# Designing an antibody Fv against a DUF370 protein

The target is a DUF370 domain-containing protein from Bacillota, possibly just one domain of it.

Target sequence: MFIHLSNNESVSEKNIVGIFNLETASMQSDTREFLKQKQKELRTVSLGDDIPEAFVLCDDEYAETVYFTCISAKALAKRGQKAL

Starting Fv, numbered sequentially along each chain: VH: DVQLQESGPSLVKPSQTLSLTCSVTGDSIRGKMWSWIRKFPGNRLEYMGYVFTRRLAYYNPSLKSRISITRDTSKNQYYLDLNSVTTEDTATYYCANIALDYWGQGTLVTVSA VL: DIVLTQSPATLSVTPGNSVSLSCRASQSVSNYLHWYQQKSHESPRLLIKYASTRASGIPSRFRGRGRGTRFRLSINSVETEDFGMYFCQQDKTDHDTFGGGTKLEIK

Modelled complex:
């Protein structure tokens, strides 16, 4: 099952480690440091032209990837529940 | 390739706000983190902070009450504002990407009455 | 804050000789330690990332090693264009810090 993170991007639900509200999660220094390191590793994908609302941590057998999306964490969670 | 260029005044009076612009070409600033660094006389480098979104930035704790880093994606620019400057803020200011592998040329700002 | 201490402060060398620069961290930074060169009137140039990986376009005479709290930058057979300032930098935390620098100058 795939979940759309934007009009043009979807990920396999089984590869999703977590879905996070960007503003609230980034209040913790551990989260900011994690996101900063992913940026340096070029392991982030920014979706859409708007200000991101959420990030999705995906882990497949090859790498961790962070997707920044303009869709809220709550809306993404509902998509996973309904699509099953 | 990404290119960065600082601009702003070279002389600021004590107690005023130092305001600088970084213009980025060769890539969009959207979805990426962007830094400010300064180098004091005597070759000491200080990381000032970064901006990611309008609501997400990191500021060096020693500057936290005085610093603001903001961005304007429509102009592909990001900004440094440093309030209440003193002569101790005299430095060369650099903009750079988050990995610190692309730097602007730097701009010397002197704080003097 | 993680304090980075560089030594020596100044290193005088005849071109063709090899040198080694030290950077010590006040607490472990794992391999999140990077080296920069800065010549007069220029911006810093990344030499080594993650303790030992040369940045793109950096000559093989530059080599980094170390982990944790002790790091070294080696320059084999120093060339005249190598003179200038060298800084270590750590980014293990949000609060990046830099060493005080080593000036490499002609003897």
């Amino acid at each position: 099952m795939f979940i759309h993170l934007s009009n043009n991007e979807s990920v396999s639900e089984k590869n999703i480690v977590g879905i996070f509200n960007l503003e609230t999660a980034s209040m913790q220094s551990d989260t900011r440091e994690f996101l900063k390191q992913k940026q340096k590793e070029l392991r982030t994908v920014s979706l859409g032209d708007d200000i991101p609302e959420a990030f999705v941590l995906c882990d497949d057998e090859y790498a961790e990837t962070v997707y920044f999306t303009c869709i809220s964490a709550k809306a993404l969670a509902k998509r996973g529940q309904k699509a099953l | 390739d990404v290119q960065l260029q600082e601009s702003g005044p070279s002389l600021v009076k004590p107690s005023q706000t130092l305001s600088l612009t970084c213009s980025v070409t060769g890539d969009s600033i959207r979805g990426k983190m962007w830094s400010w660094i300064r180098k004091f006389p005597g070759n000491r480098l200080e990381y000032m902070g970064y901006v990611f979104t309008r609501r997400l930035a990191y500021y060096n704790p020693s500057l936290k009450s005085r610093i603001s880093i903001t961005r304007d994606t429509s102009k592909n620019q990001y900004y440094l504002d440093l309030n209440s400057v003193t002569t101790e803020d005299t430095a060369t200011y650099y903009c750079a990407n988050i990995a610190l592998d692309y730097w602007g040329q730097g701009t010397l700002v002197t704080v003097s009455a | 804050d993680i304090v980075l201490t560089q030594s020596p402060a100044t290193l005088s060398v005849t071109p063709g000789n090899s040198v080694s620069l030290s950077c010590r961290a006040s607490q472990s930074v794992s391999n999140y330690l990077h080296w920069y060169q800065q010549k007069s009137h220029e911006s810093p140039r990344l030499l080594i990332k993650y303790a030992s990986t040369r940045a793109s376009g950096i000559p093989s005479r530059f080599r980094g090693r170390g982990r944790g709290t002790r790091f070294r930058l080696s320059i084999n057979s120093v060339e005249t264009e190598d003179f200038g300032m060298y800084f270590c930098q750590q980014d293990k935390t949000d609060h990046d810090t830099f060493g005080g620098g080593t000036k490499l100058e002609i003897k």

All structures here are computed, and every outcome is a prediction made from the modelled interface rather than a measurement.

## The heavy-chain loops

What does heavy A57L do in CDR-H2? It ranks better than the starting design and is carried forward. The alanine has no steady target contact, and the leucine only grazes target R32. Nearby, heavy T53 takes over from heavy R54 against target I51, while heavy R55 gains packing on target E23 and a backbone hydrogen bond to target S26. The benefit may come from the loop settling differently.

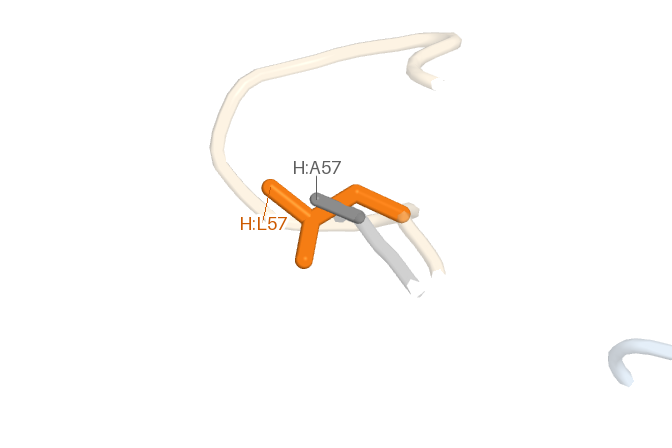
Heavy A57L, with the old side chain gray and the new one orange; target residues are blue in these close-ups, but none is near enough to draw here. Only one of the repeated predictions is pictured each time, with dashes for its possible hydrogen bonds; the text counts only contacts that most of the models share.

How does heavy I98R fare in CDR-H3? It ranks far worse and is dropped. The isoleucine packs against target K36 and K40, whereas the arginine variant yields no reliable pose. Lysines have hydrocarbon stems that suit a nonpolar neighbor, and their positive tips would plausibly repel arginine.

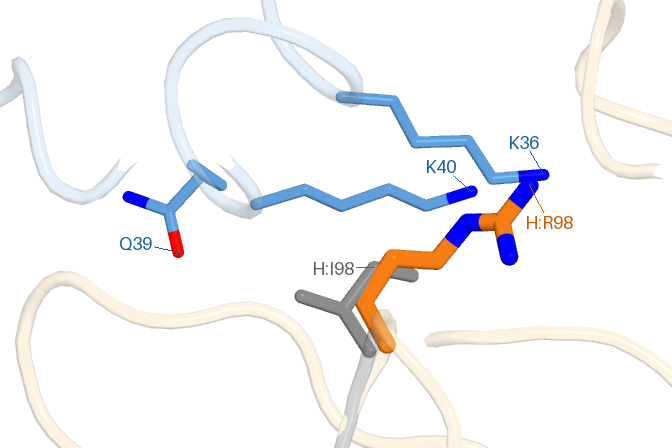
Heavy I98R, overlaid on the earlier design's pose, with target K36, Q39 and K40.

What about heavy M33W in CDR-H1? Predicted binding is greatly reduced, so methionine stays. Both residues pack on target L35, K36 and Q39, but with tryptophan, the backbone hydrogen bonds from heavy positions 31 and 33 to target Q39 disappear. The bulky, rigid ring probably keeps the loop from sitting as closely as flexible methionine allows.

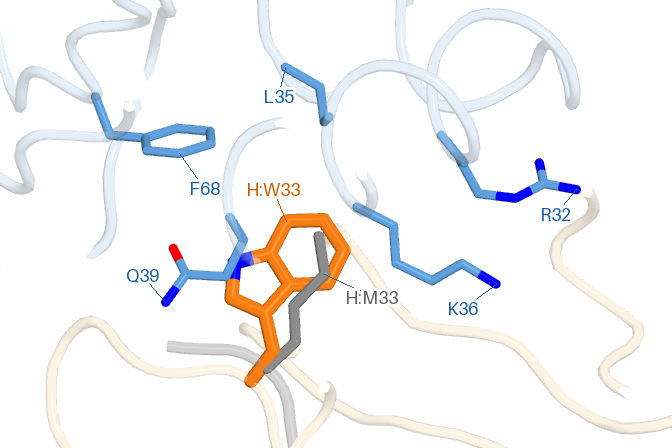
Heavy M33W with target R32, L35, K36, Q39 and F68.

What follows from heavy Y58W in CDR-H2? This candidate ranks higher and becomes the best design so far. The tyrosine makes no lasting contact, while the tryptophan just brushes target R32. A broader ring can lie favorably against arginine, though so faint a contact explains little.

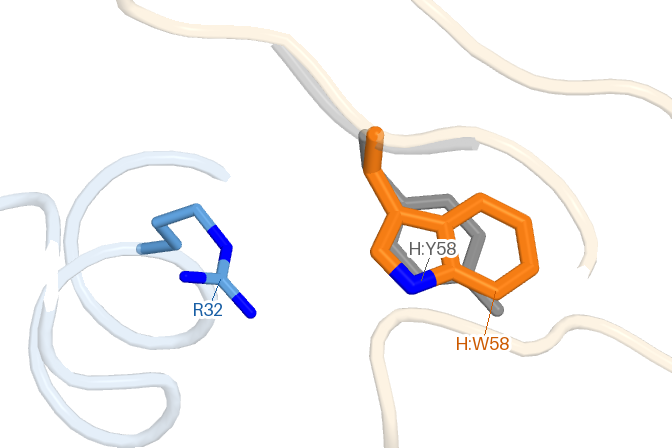
Heavy Y58W with target R32.

Does heavy Y50E, in the same loop, help or hurt? It is predicted to be strongly deleterious and is set aside. The tyrosine packs on target K36, and with glutamate no dependable pose emerges. An acid beside a lysine looks attractive, but the ring's packing surface seems to matter more here than charge.

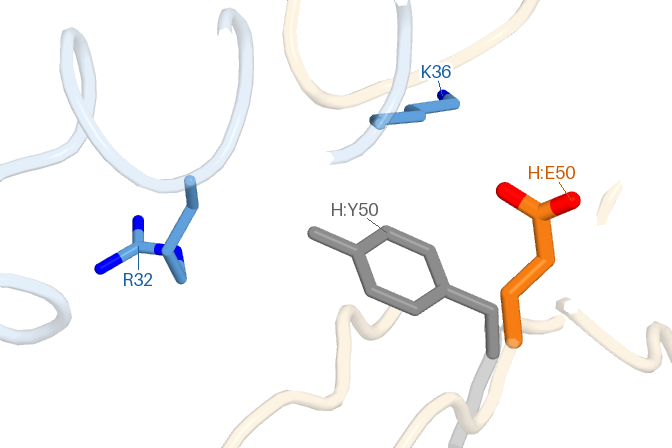
Heavy Y50E, overlaid on the earlier design's pose, with target R32 and K36.

## The light-chain CDR3

What happens with light D96G? Predicted affinity falls, and the aspartate is retained. Its salt bridge to target K36 vanishes, and glycine offers no steady contact in return. Light D94 picks up a salt bridge to that lysine but loses its backbone hydrogen bond to it and its packing on target E33, apparently a poor trade.

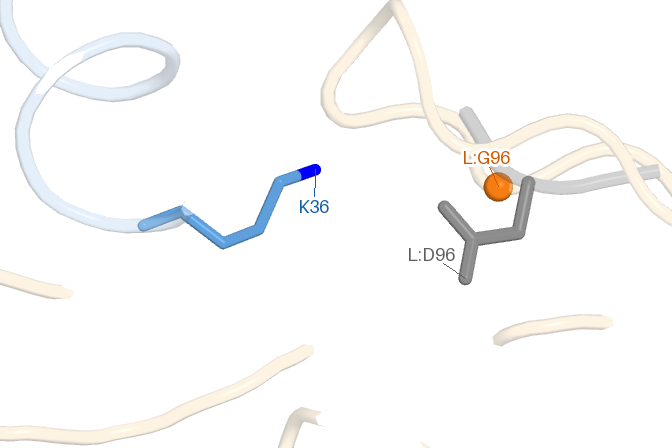
Light D96G with target K36.

And light D94Y? It ranks much lower and is discarded. The aspartate forms a salt bridge with target R32, makes backbone hydrogen bonds to target E33 and K36, and packs on E33 despite their like charges. The tyrosine variant cannot be placed with confidence, suggesting that the small acid helps anchor this loop.

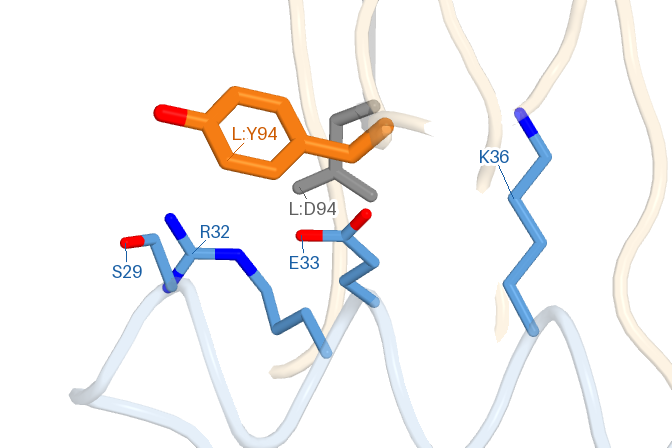
Light D94Y with target S29, R32, E33 and K36.

Where does light D91G lead? Predicted binding is improved, and the mutation joins heavy A57L and Y58W. The aspartate has a salt bridge to target K40 and a backbone hydrogen bond to target Q37. Glycine gives up the salt bridge, but its backbone bonds to both residues. Removing the side chain may let the main chain approach more closely, so a salt bridge is not always the best use of a position.

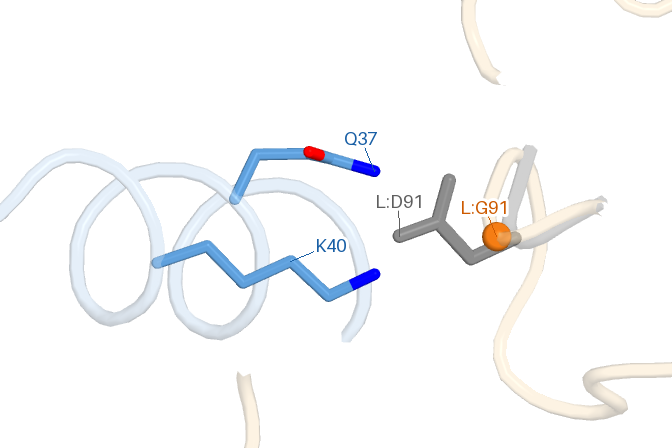
Light D91G with target Q37 and K40.

## Heavy CDR1 and CDR2

What does heavy G31D change? The ranking is about the same, and glycine stays. The aspartate preserves the backbone hydrogen bond to target Q39 but replaces the one to target S46 with packing. Heavy R55 gains packing on target L22, and heavy L56 trades target S26 for L35. These exchanges seem to cancel.

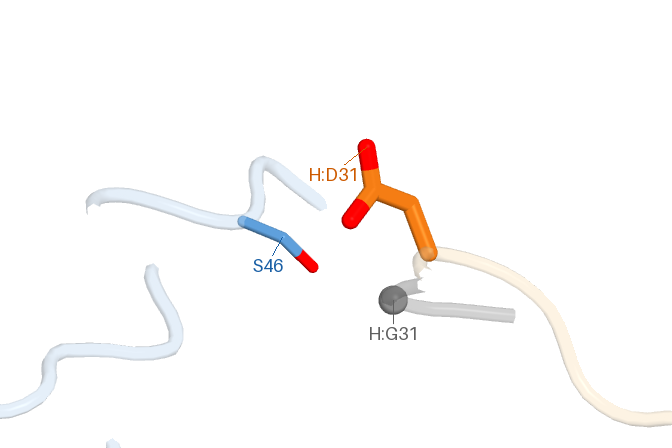
Heavy G31D with target S46.

How does heavy Y50R compare with the best design so far? It ranks far lower and is not kept. Arginine still packs on target K36, but puts a positive charge beside it. Heavy M33 loses its backbone hydrogen bond to target Q39, and heavy L56 and A99 lose their packing on target S26 and K40, respectively. Since glutamate also fares badly, the site appears to prefer an uncharged ring to either charge.

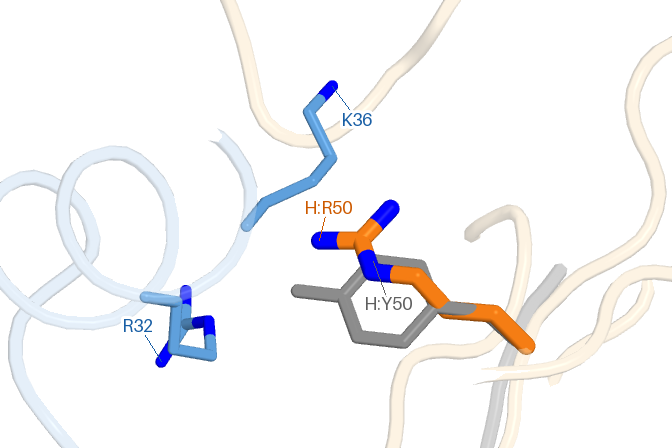
Heavy Y50R with target R32 and K36.

What comes of heavy T53D? Predicted affinity rises, making this the best design so far. Aspartate packs on target I51 just as threonine does. Around it, heavy F52 gains packing on target Q39, heavy R55 reaches target L22, and heavy L56 moves from target S26 to L35. The effect may be indirect, but the last two shifts also accompany the neutral heavy G31D, so the contacts leave the cause uncertain.

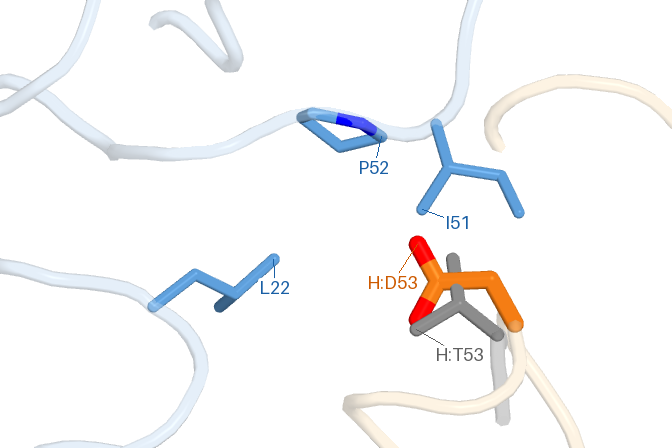
Heavy T53D with target L22, I51 and P52.

## Across the two chains

How does light D94Y behave with light D91G and heavy T53D in place? Again it ranks far worse and is dropped. Of the aspartate's contacts, only the backbone hydrogen bond to target E33 survives. Light D96 gains a salt bridge to target K40, but heavy F52 and D53 lose their packing on target Q39 and I51, and heavy R55 loses its salt bridge to target E53. Swapping this acid for a large ring seems to disturb both chains.

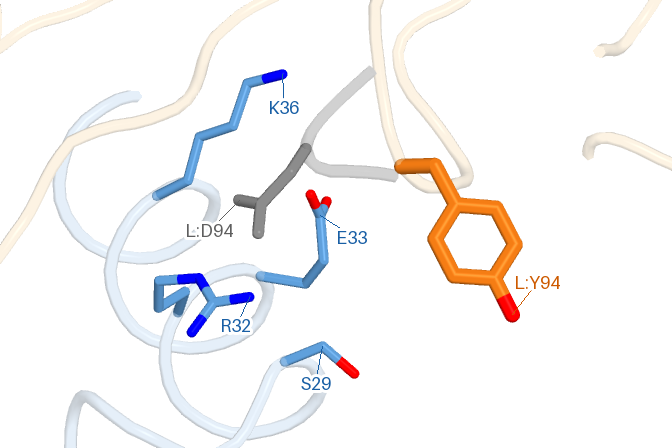
Light D94Y with target S29, R32, E33 and K36.

Does light D96E make a difference? Predicted binding is essentially unchanged, so aspartate remains. The longer glutamate keeps the salt bridge to target K36 and also reaches target K40. Taken with the glycine result, this suggests that the negative charge matters more than its reach.

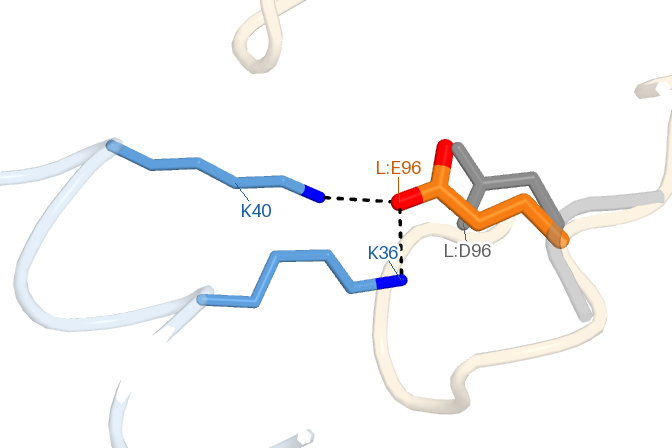
Light D96E with target K36 and K40.

What is the effect of heavy F52Y? It is predicted to be neutral and is not carried forward. Both rings pack on target Q39, P52 and F68. Tyrosine adds a hydrogen bond to target S46, while heavy L56 loses its packing on target R32. The new bond may merely offset that loss and the cost of taking a hydroxyl out of water.

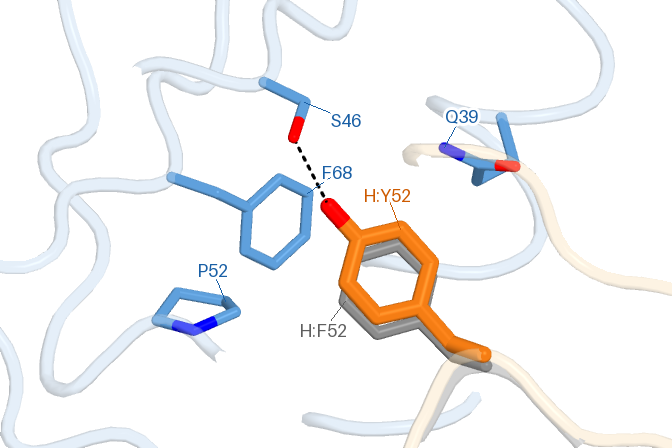
Heavy F52Y with target Q39, S46, P52 and F68.

What about heavy L56I? The candidate ranks worse, and leucine is kept. Leucine packs on target R32 and L35, whereas isoleucine lies against target L22 and S26. Light K92 gains a backbone hydrogen bond to target Q37, but heavy R55 loses its own to target S26, and heavy F52 leaves target Q39. Isoleucine branches closer to the backbone, which may shift the loop.

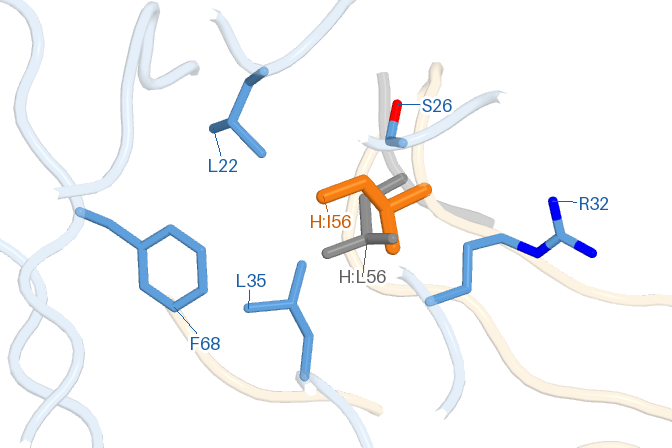
Heavy L56I with target L22, S26, R32, L35 and F68.

## What this target wants

The best design overall carries heavy T53D+A57L+Y58W and light D91G. It ranks far better than the start, with a confidently predicted interface.

Final Fv: VH: DVQLQESGPSLVKPSQTLSLTCSVTGDSIRGKMWSWIRKFPGNRLEYMGYVFDRRLLWYNPSLKSRISITRDTSKNQYYLDLNSVTTEDTATYYCANIALDYWGQGTLVTVSA VL: DIVLTQSPATLSVTPGNSVSLSCRASQSVSNYLHWYQQKSHESPRLLIKYASTRASGIPSRFRGRGRGTRFRLSINSVETEDFGMYFCQQGKTDHDTFGGGTKLEIK

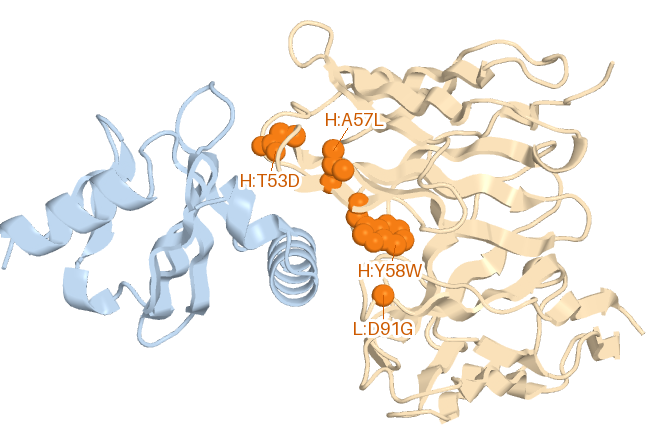
The final complex, with the target pale blue, the Fv pale orange and side chains that differ from the start as orange spheres.

The predictions favor a binder that grips the target's helical stretch from R32 to K40 with both packing and charge. Target K36 suits uncharged neighbors, namely heavy M33, Y50 and I98, plus an acid at light 96. Target R32 pairs with the aspartate at light 94. Backbone hydrogen bonds from heavy G31 and M33 hold target Q39, while glycine at light 91 brings its backbone to target Q37 and K40.

In CDR-H2, the models favor an aromatic ring at heavy 52 against target P52 and F68, aspartate at 53, leucine at 56 and 57, and tryptophan at 58. Heavy R55 pairs with target E23 and E53, though it is never varied. The changes to avoid are either charge at heavy 50, arginine at heavy 98, large rings at heavy 33 or light 94, isoleucine at heavy 56, and loss of the acid at light 96.